# Mutating a nanobody against molybdenum cofactor guanylyltransferase

The target is molybdenum cofactor guanylyltransferase from Pseudomonadota, possibly a single domain of it: MEKIDKAEITALILCGGQAQRMGGQDKGLILLRDKALVAWTIERCHNQVGQIILNANRHIEDYQQYGWPTLRDAKQDFSGPLAGFQVGLAHSTTPYVLVMPCDTPLFPSNLAEKLADAMLQNNLECTYAVTMEDGVEQAHPVFCLLKRSALESLNLFLGTGQRKIDRWFSELSHQKVLFDDPTAFLNINTPEELMHIEQLL

The starting nanobody, numbered sequentially like the target, is: QVQLVESGGGLVQSGDSLRLSCTASGRIIPNSFVGWYRQAPGKRRELVADIYLDDSTYYADSVKGRFTISRDNTKDTVYLQMNSLKPEDTAVYYCNAYDFDAPQYYWGKGTQVTVSS

In silico complex, binder last:
């Protein structure tokens, strides 16, 4: 039975999003039951991977206190999440990178395993999460597993001036992976969403 | 619930201009990558133009120099100015937004553009 060892996976946690609907706070530092969202994310991915990288462009010292490498985007040019992918892929010492945002604290405990199994079974460069919500597919492309070797493709793609994740994934061998619990992918963008997720804990 | 509503489509002659608008029902445009796609009958949906947070743009080769994407963040609206229209530009044009906070794609229902020769 072929399996990607978790020691060969680096988690890249994207902490660079602006929390405009939450008063402009840094998303990763918003508290959920007195614990920062990034801390929830680290705890939930820690047993799924061998290494962790945090991507953040503000409050670097605050993120560094969690004890993992904290990396800024290479260019502060508003390239969106792919700028974080770029720095994470460039600095990973493992052949696989599992990407996730910091604002989805209930994400699946089998995220790495399911994405990795699909990648091996079909010899893919990229797998990413989808859910079915009332018969409609919802894509979660920032929940993805990438081969580190995809960095060269990413550099070329960004060099064209394009910046959308799904456009880049279309240049890779890739596959959607269905997860059966859409509530695991609930994210926090508003105080109401924060309260809702607190009730689910 | 975010909705994207396109307008400005219609029937025009080759060489004419049209301006498409796409208005969002939430305050999402300032925090989104926004674009226009089109789908002609029997063809795949294709990218026409994107505009990013720093207002940099990307255009498909088939429309470069003829089409211009822009946005007005205060009106939560994106525009596509289409000049020198050709019959091959005939398609349903869809507005698309990728909201970083969601992170989710939103699509409009489309507006028909028909260019007669």
């Amino acid at each position: 039975m072929e399996k990607i060892d978790k020691a060969e996976i680096t988690a890249l946690i994207l902490c660079g999003g602006q929390a405009q609907r939450m008063g402009g706070q840094d998303k990763g530092l918003i508290l959920l039951r007195d614990k920062a969202l990034v801390a929830w994310t680290i705890e939930r991915c820690h047993n799924q991977v061998g290494q962790i990288i945090l991507n953040a462009n503000r409050h670097i010292e605050d993120y560094q206190q969690y004890g993992w490498p904290t990396l800024r985007d290479a260019k502060q040019d508003f390239s969106g999440p792919l700028a974080g992918f770029q720095v994470g892929l460039a600095h990973s010492t493992t052949p696989y990178v599992l990407v996730m945002p910091c604002d989805t604290p209930l994400f699946p405990s089998n995220l790495a395993e399911k994405l990795a199994d699909a990648m091996l079974q079909n010899n893919l460069e990229c797998t990413y999460a989808v859910t079915m919500e009332d018969g409609v597919e919802q894509a979660h492309p920032v929940f993805c597993l990438l081969k580190r070797s995809a960095l060269e493709s990413l550099n070329l793609f960004l060099g064209t001036g394009q910046r959308k994740i799904d456009r880049w994934f279309s240049e890779l061998s890739h596959q959607k992976v269905l997860f059966d619990d859409p509530t695991a992918f609930l994210n926090i963008n508003t105080p109401e969403e924060l309260m809702h997720i607190e009730q689910l804990l | 619930q975010v909705q994207l509503v396109e307008s400005g489509g219609g029937l025009v002659q080759s060489g004419d201009s049209l301006r498409l608008s796409c208005t969002a029902s939430g305050r999402i445009i300032p925090n989104s990558f926004v674009g226009w796609y089109r789908q002609a009958p029997g063809k795949r949906r294709e990218l026409v133009a994107d505009i990013y947070l720093d207002d940099s743009t990307y255009y498909a080769d088939s429309v470069k120099g003829r089409f211009t994407i822009s946005r007005d963040n205060t009106k939560d609206t994106v525009y596509l100015q289409m000049n020198s229209l050709k019959p091959e530009d005939t398609a349903v044009y869809y507005c698309n937004a990728y909201d970083f906070d969601a992170p989710q794609y939103y699509w409009g229902k489309g507006t028909q553009v028909t260019v007669s020769s």

All structures and binding outcomes here are computed predictions, not measurements.

## The three binding loops

Does predicted binding drop with the binder mutations N31->S and D99->E? No, it holds about steady, and the starting design stays. N31 in CDR1 only grazes target Q20, and serine makes no lasting contact. In CDR3, glutamate keeps the charge of D99 but loses its salt bridge to target R21, while binder D101 and A102 lose backbone hydrogen bonds to target N187. These contacts seem dispensable here.

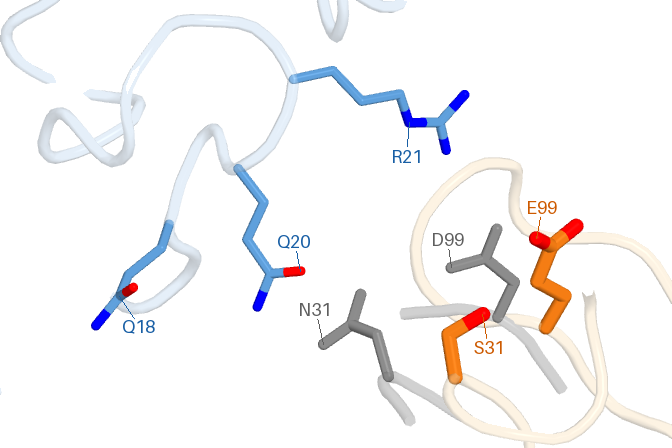
D99->E and N31->S are shown near target Q18, Q20 and R21, with old side chains gray, new ones orange and target residues blue. Dashes in these pictures mark polar contacts in a single prediction; only those that persist from model to model count as bonds in the text.

Are F33->L and F100->Y bad news for the binder? Yes, predicted binding falls sharply, and both are set aside. F33 in CDR1 rests against target S79, G80, R163 and K164, and F100 in CDR3 against G80 and P81. One mutation removes a ring and the other adds a hydroxyl, but the mutant has no reliable pose to show which matters.

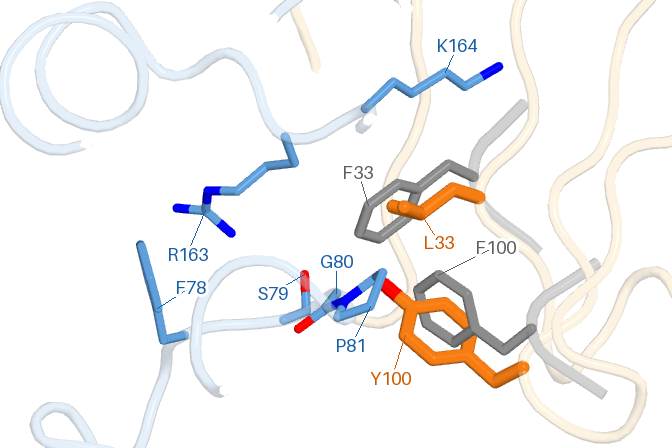
F33->L and F100->Y are shown with target F78 to P81, R163 and K164.

Is it worth making D50->W and Y105->R? Probably not, as a large loss of binding is predicted. D50 in CDR2 forms a salt bridge with target K164, while Y105 in CDR3 packs against target D166 and hydrogen-bonds to it. Tryptophan cannot supply that charge pairing, and arginine brings positive charge near K164. Either could hurt, and the mutant's placement is uncertain.

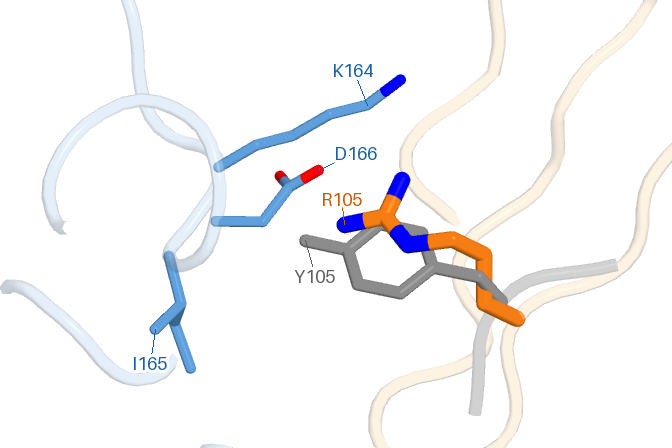
Y105->R is overlaid on the earlier design's pose beside target K164, I165 and D166.

Would F33->H with Y58->G disrupt binding? Yes, severely in the prediction, with no dependable pose. Histidine puts a smaller, more polar ring where F33 meets the target, and glycine removes the CDR2 side chain that lies against target Q162. Lost packing is a plausible cause at either site.

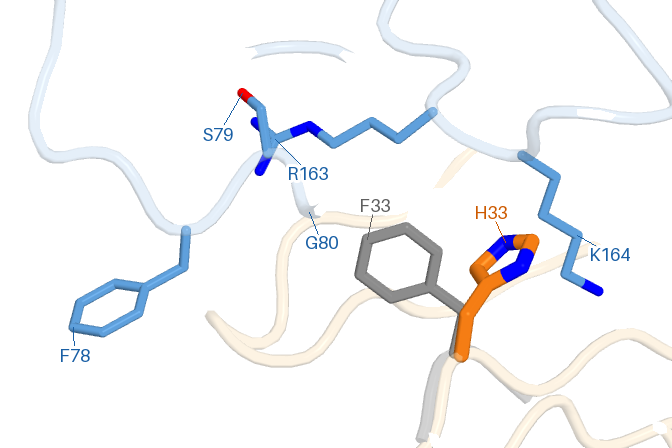
F33->H is overlaid on the earlier design's pose near target F78, S79, G80, R163 and K164.

Does the L53->V, P103->R mutant gain or lose affinity? It gains predicted affinity and becomes the best design so far. Position 53 in CDR2 makes no steady contact before or after. In CDR3, P103 only brushes target A139, V142 and N187, whereas arginine packs against target P101, V142 and N187, forms a salt bridge with the target's D103 and hydrogen-bonds to its T104.

Binder Y52 also gains hydrogen bonds to the backbone of target G161 and R163, while binder D54 loses contact with target F78, and A102 its bond to N187. The arginine is the likelier contributor, despite the like charge of target K27 nearby, but neither mutation is tested alone.

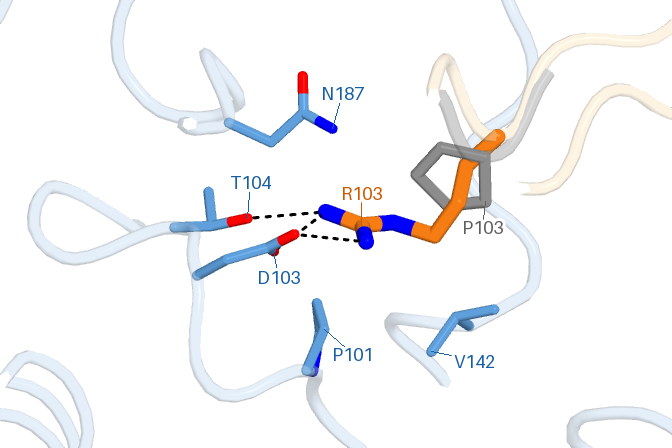
P103->R is shown among target P101, D103, T104, V142 and N187.

## Around target K164, G80 and P81

Does predicted binding drop with D50->Y? Yes, steeply, and the mutant finds no convincing pose. A bulky neutral ring replaces the small acid paired with target K164, so lost charge, crowding or both could be responsible.

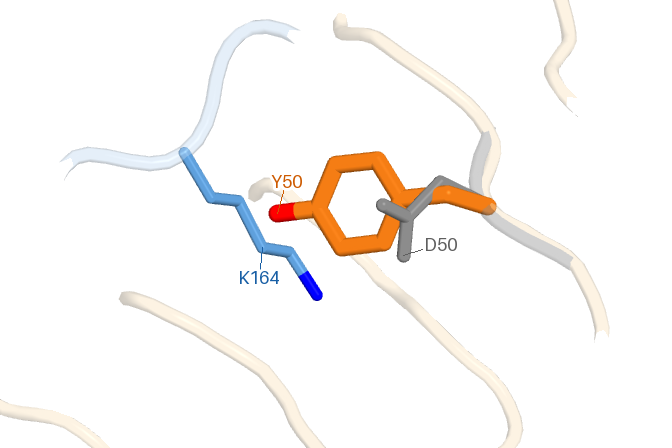
D50->Y is overlaid on the earlier design's pose beside target K164.

Are F33->Q and S56->D bad news for binding? Yes, the prediction is far worse than for the best design so far. Glutamine replaces the ring at 33, and aspartate replaces a CDR2 serine that hydrogen-bonds to target R163. An acid beside arginine might seem attractive, but no trustworthy pose emerges, and the two effects cannot be separated.

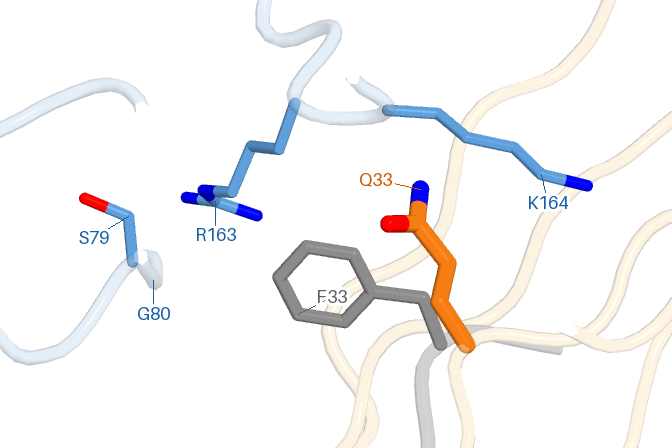
F33->Q is shown near target S79, G80, R163 and K164.

Is F100->I worth making? Probably, yes: a gain in binding is predicted, and the mutation is carried forward. The ring's packing against target G80 and P81 disappears, isoleucine makes no steady contact, and binder Y52 loses its bond to target G161. The contacts do not explain the gain, though they show that the modelled interface can do without this ring.

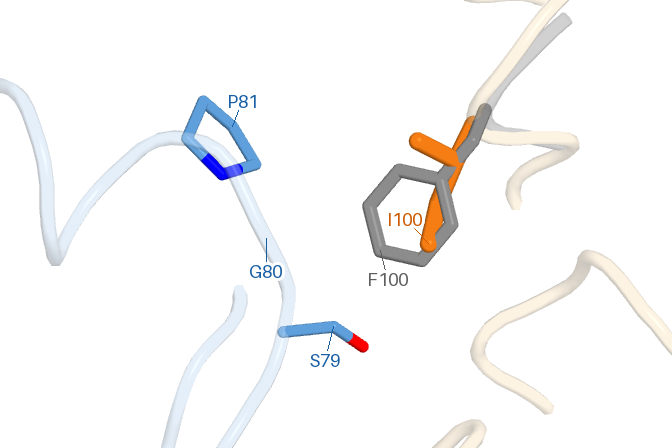
F100->I is shown near target S79, G80 and P81.

Would P30->S with F33->E disrupt binding? No, predicted binding improves, and both mutations join the best design so far. Position 30 in CDR1 has no steady target contact either way. F33 touches target G80, R163 and K164, while glutamate packs against K164 alone. Its negative charge may suit this basic patch, even without a salt bridge. Binder Y105 also trades a hydrogen bond to target D166 for packing against A139 and P141. The credit belongs to the pair.

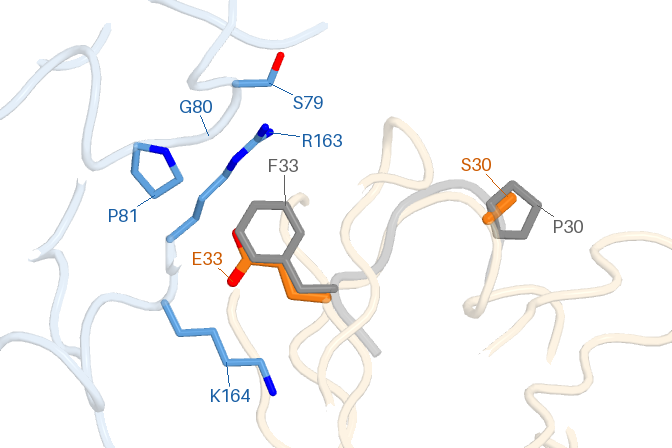
F33->E and P30->S are shown with target S79, G80, P81, R163 and K164.

Does the E33->W, D50->W mutant gain or lose affinity? It loses a great deal of predicted affinity and cannot be placed with confidence. Two acids touching target K164 become large neutral rings, which probably removes attraction and crowds the lysine.

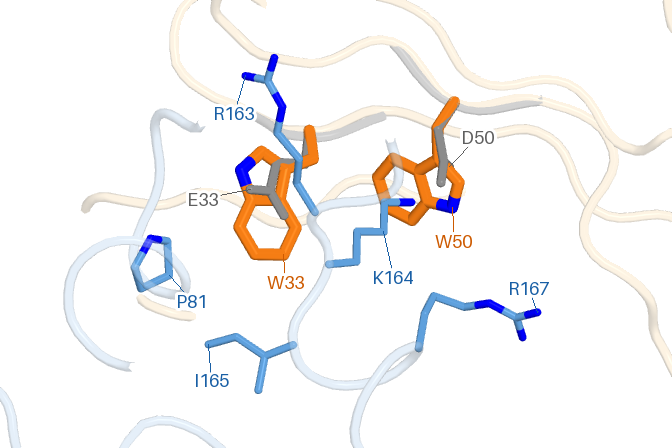
E33->W and D50->W are overlaid on the earlier design's pose near target P81, R163, K164, I165 and R167.

## The target's Q162 to K164 loop and K27

Does predicted binding drop with Y58->L? Yes, it drops, so tyrosine stays. Leucine still packs against target Q162, but binder Y52 loses both its packing there and its hydrogen bond to the R163 backbone. A new salt bridge from binder D50 to target R167 does not compensate. The ring at 58 may help hold Y52 in place.

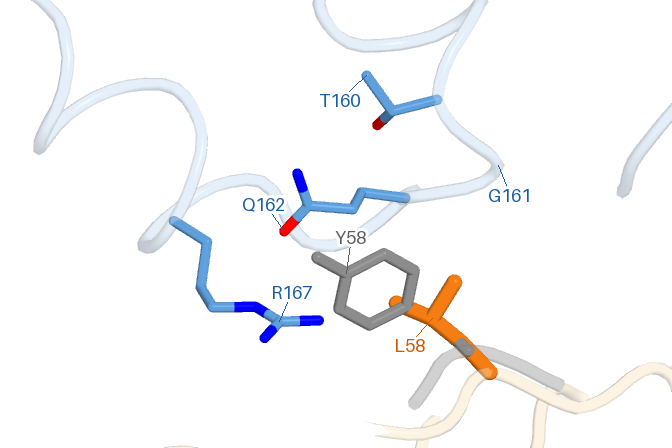
Y58->L is shown near target T160, G161, Q162 and R167.

Is D101->Y bad news for the binder? It is neither good nor bad in the prediction, and it is not adopted. This CDR3 aspartate forms a salt bridge with target K27 and backbone hydrogen bonds to N187 and N189. Tyrosine retains only the bond to N189, suggesting that this salt bridge is not essential.

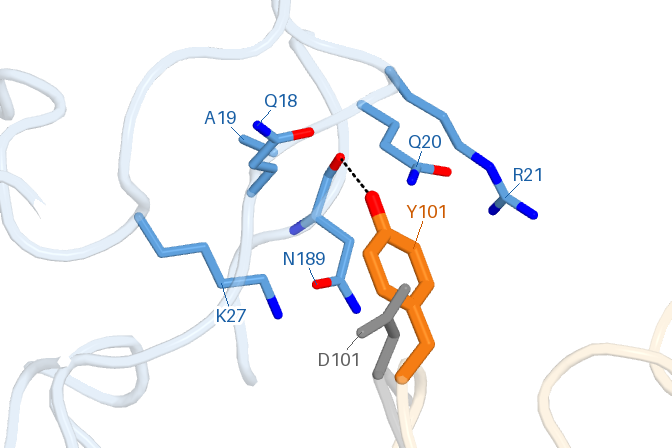
D101->Y is shown near target Q18 to R21, K27 and N189.

Is it worth making Y52->D and Y58->K? Probably not, since predicted binding falls heavily and the pose becomes unreliable. Both tyrosines lie against target Q162, and Y52 also packs on R163 and bonds to its backbone. Charged replacements remove both aromatic surfaces, and lysine may be unwelcome beside this basic loop.

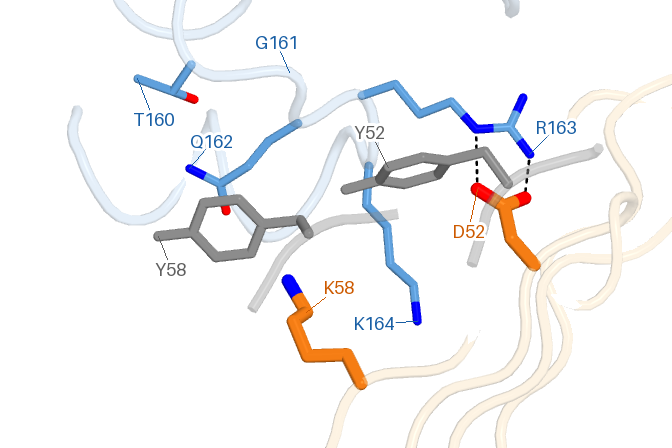
Y52->D and Y58->K are shown along target T160 to K164.

Would E33->L disrupt binding? Yes, a large loss is predicted. Leucine still packs against target K164, while binder Y105 regains its hydrogen bond to target D166 and loses contact with A139. With only one residue changed, this suggests that glutamate offers more than packing, probably its charge.

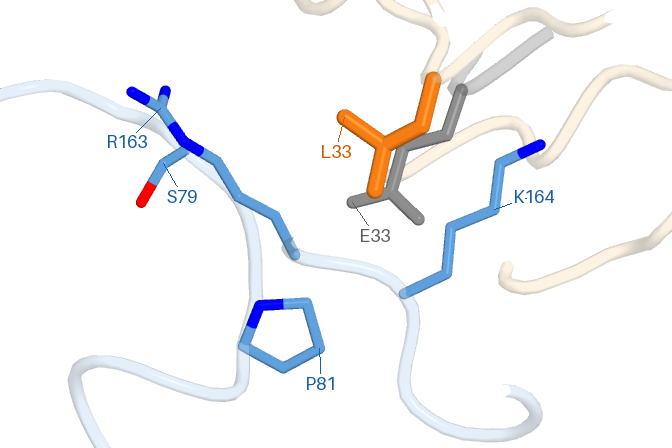
E33->L is shown near target S79, P81, R163 and K164.

Does the D50->Q, Y58->N mutant gain or lose affinity? It loses much of its predicted affinity and has no dependable pose. The neutral amides remove the charge paired with target K164 and the ring against target Q162. Both losses may contribute.

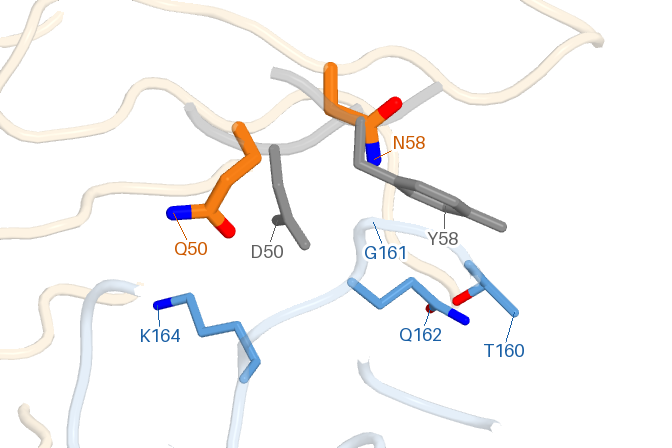
D50->Q and Y58->N are shown with target T160, G161, Q162 and K164.

Does predicted binding drop with D50->N? Yes, sharply. Asparagine is nearly the same size as aspartate and still packs against target K164, but cannot form the salt bridge. Binder E33 switches from packing against that lysine to forming a salt bridge with it, without rescuing the mutant. This points to a need for negative charge at position 50 itself.

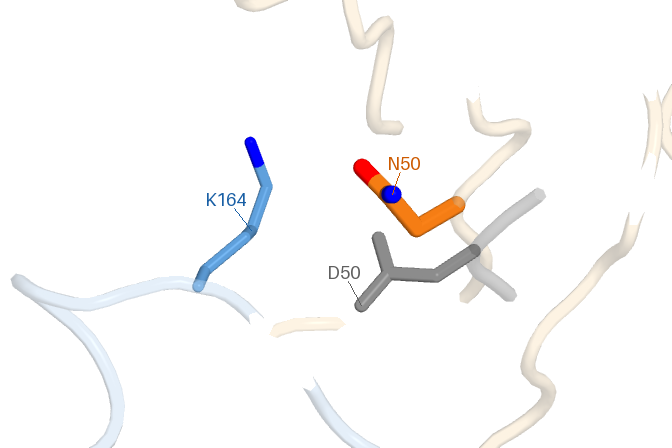
D50->N is shown beside target K164.

## The whole interface

The best design overall carries P30->S, F33->E, L53->V, F100->I and P103->R. It is predicted to bind far better than the starting design, with a confidently modelled interface.

Its sequence is: QVQLVESGGGLVQSGDSLRLSCTASGRIISNSEVGWYRQAPGKRRELVADIYVDDSTYYADSVKGRFTISRDNTKDTVYLQMNSLKPEDTAVYYCNAYDIDARQYYWGKGTQVTVSS

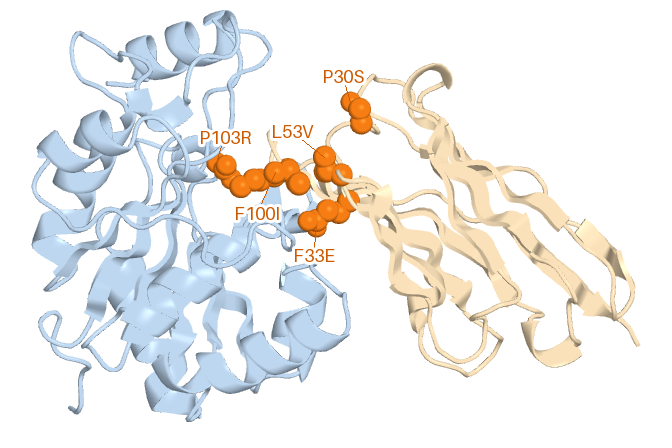
The final complex shows the target in pale blue, the binder in pale orange and side chains that differ from the start as orange spheres.

What does this target want from a binder? The predictions favor acids around target K164: aspartate at binder position 50 for the salt bridge, and glutamate beside it at 33. They favor tyrosines at 52 and 58 against the target's Q162 region. Binder D54 and S56 engage target R163, L47 rests on R167, and Y105 covers A139, P141 and D166, though none of these is tested alone.

In CDR3, the favored designs have arginine at 103 reaching the target's D103 and T104, and isoleucine rather than phenylalanine at 100. Positions 31, 99 and 101 tolerate the changes tried. The predictions argue against neutral or bulky replacements at 50, leucine in place of E33, and giving up the CDR2 tyrosine rings.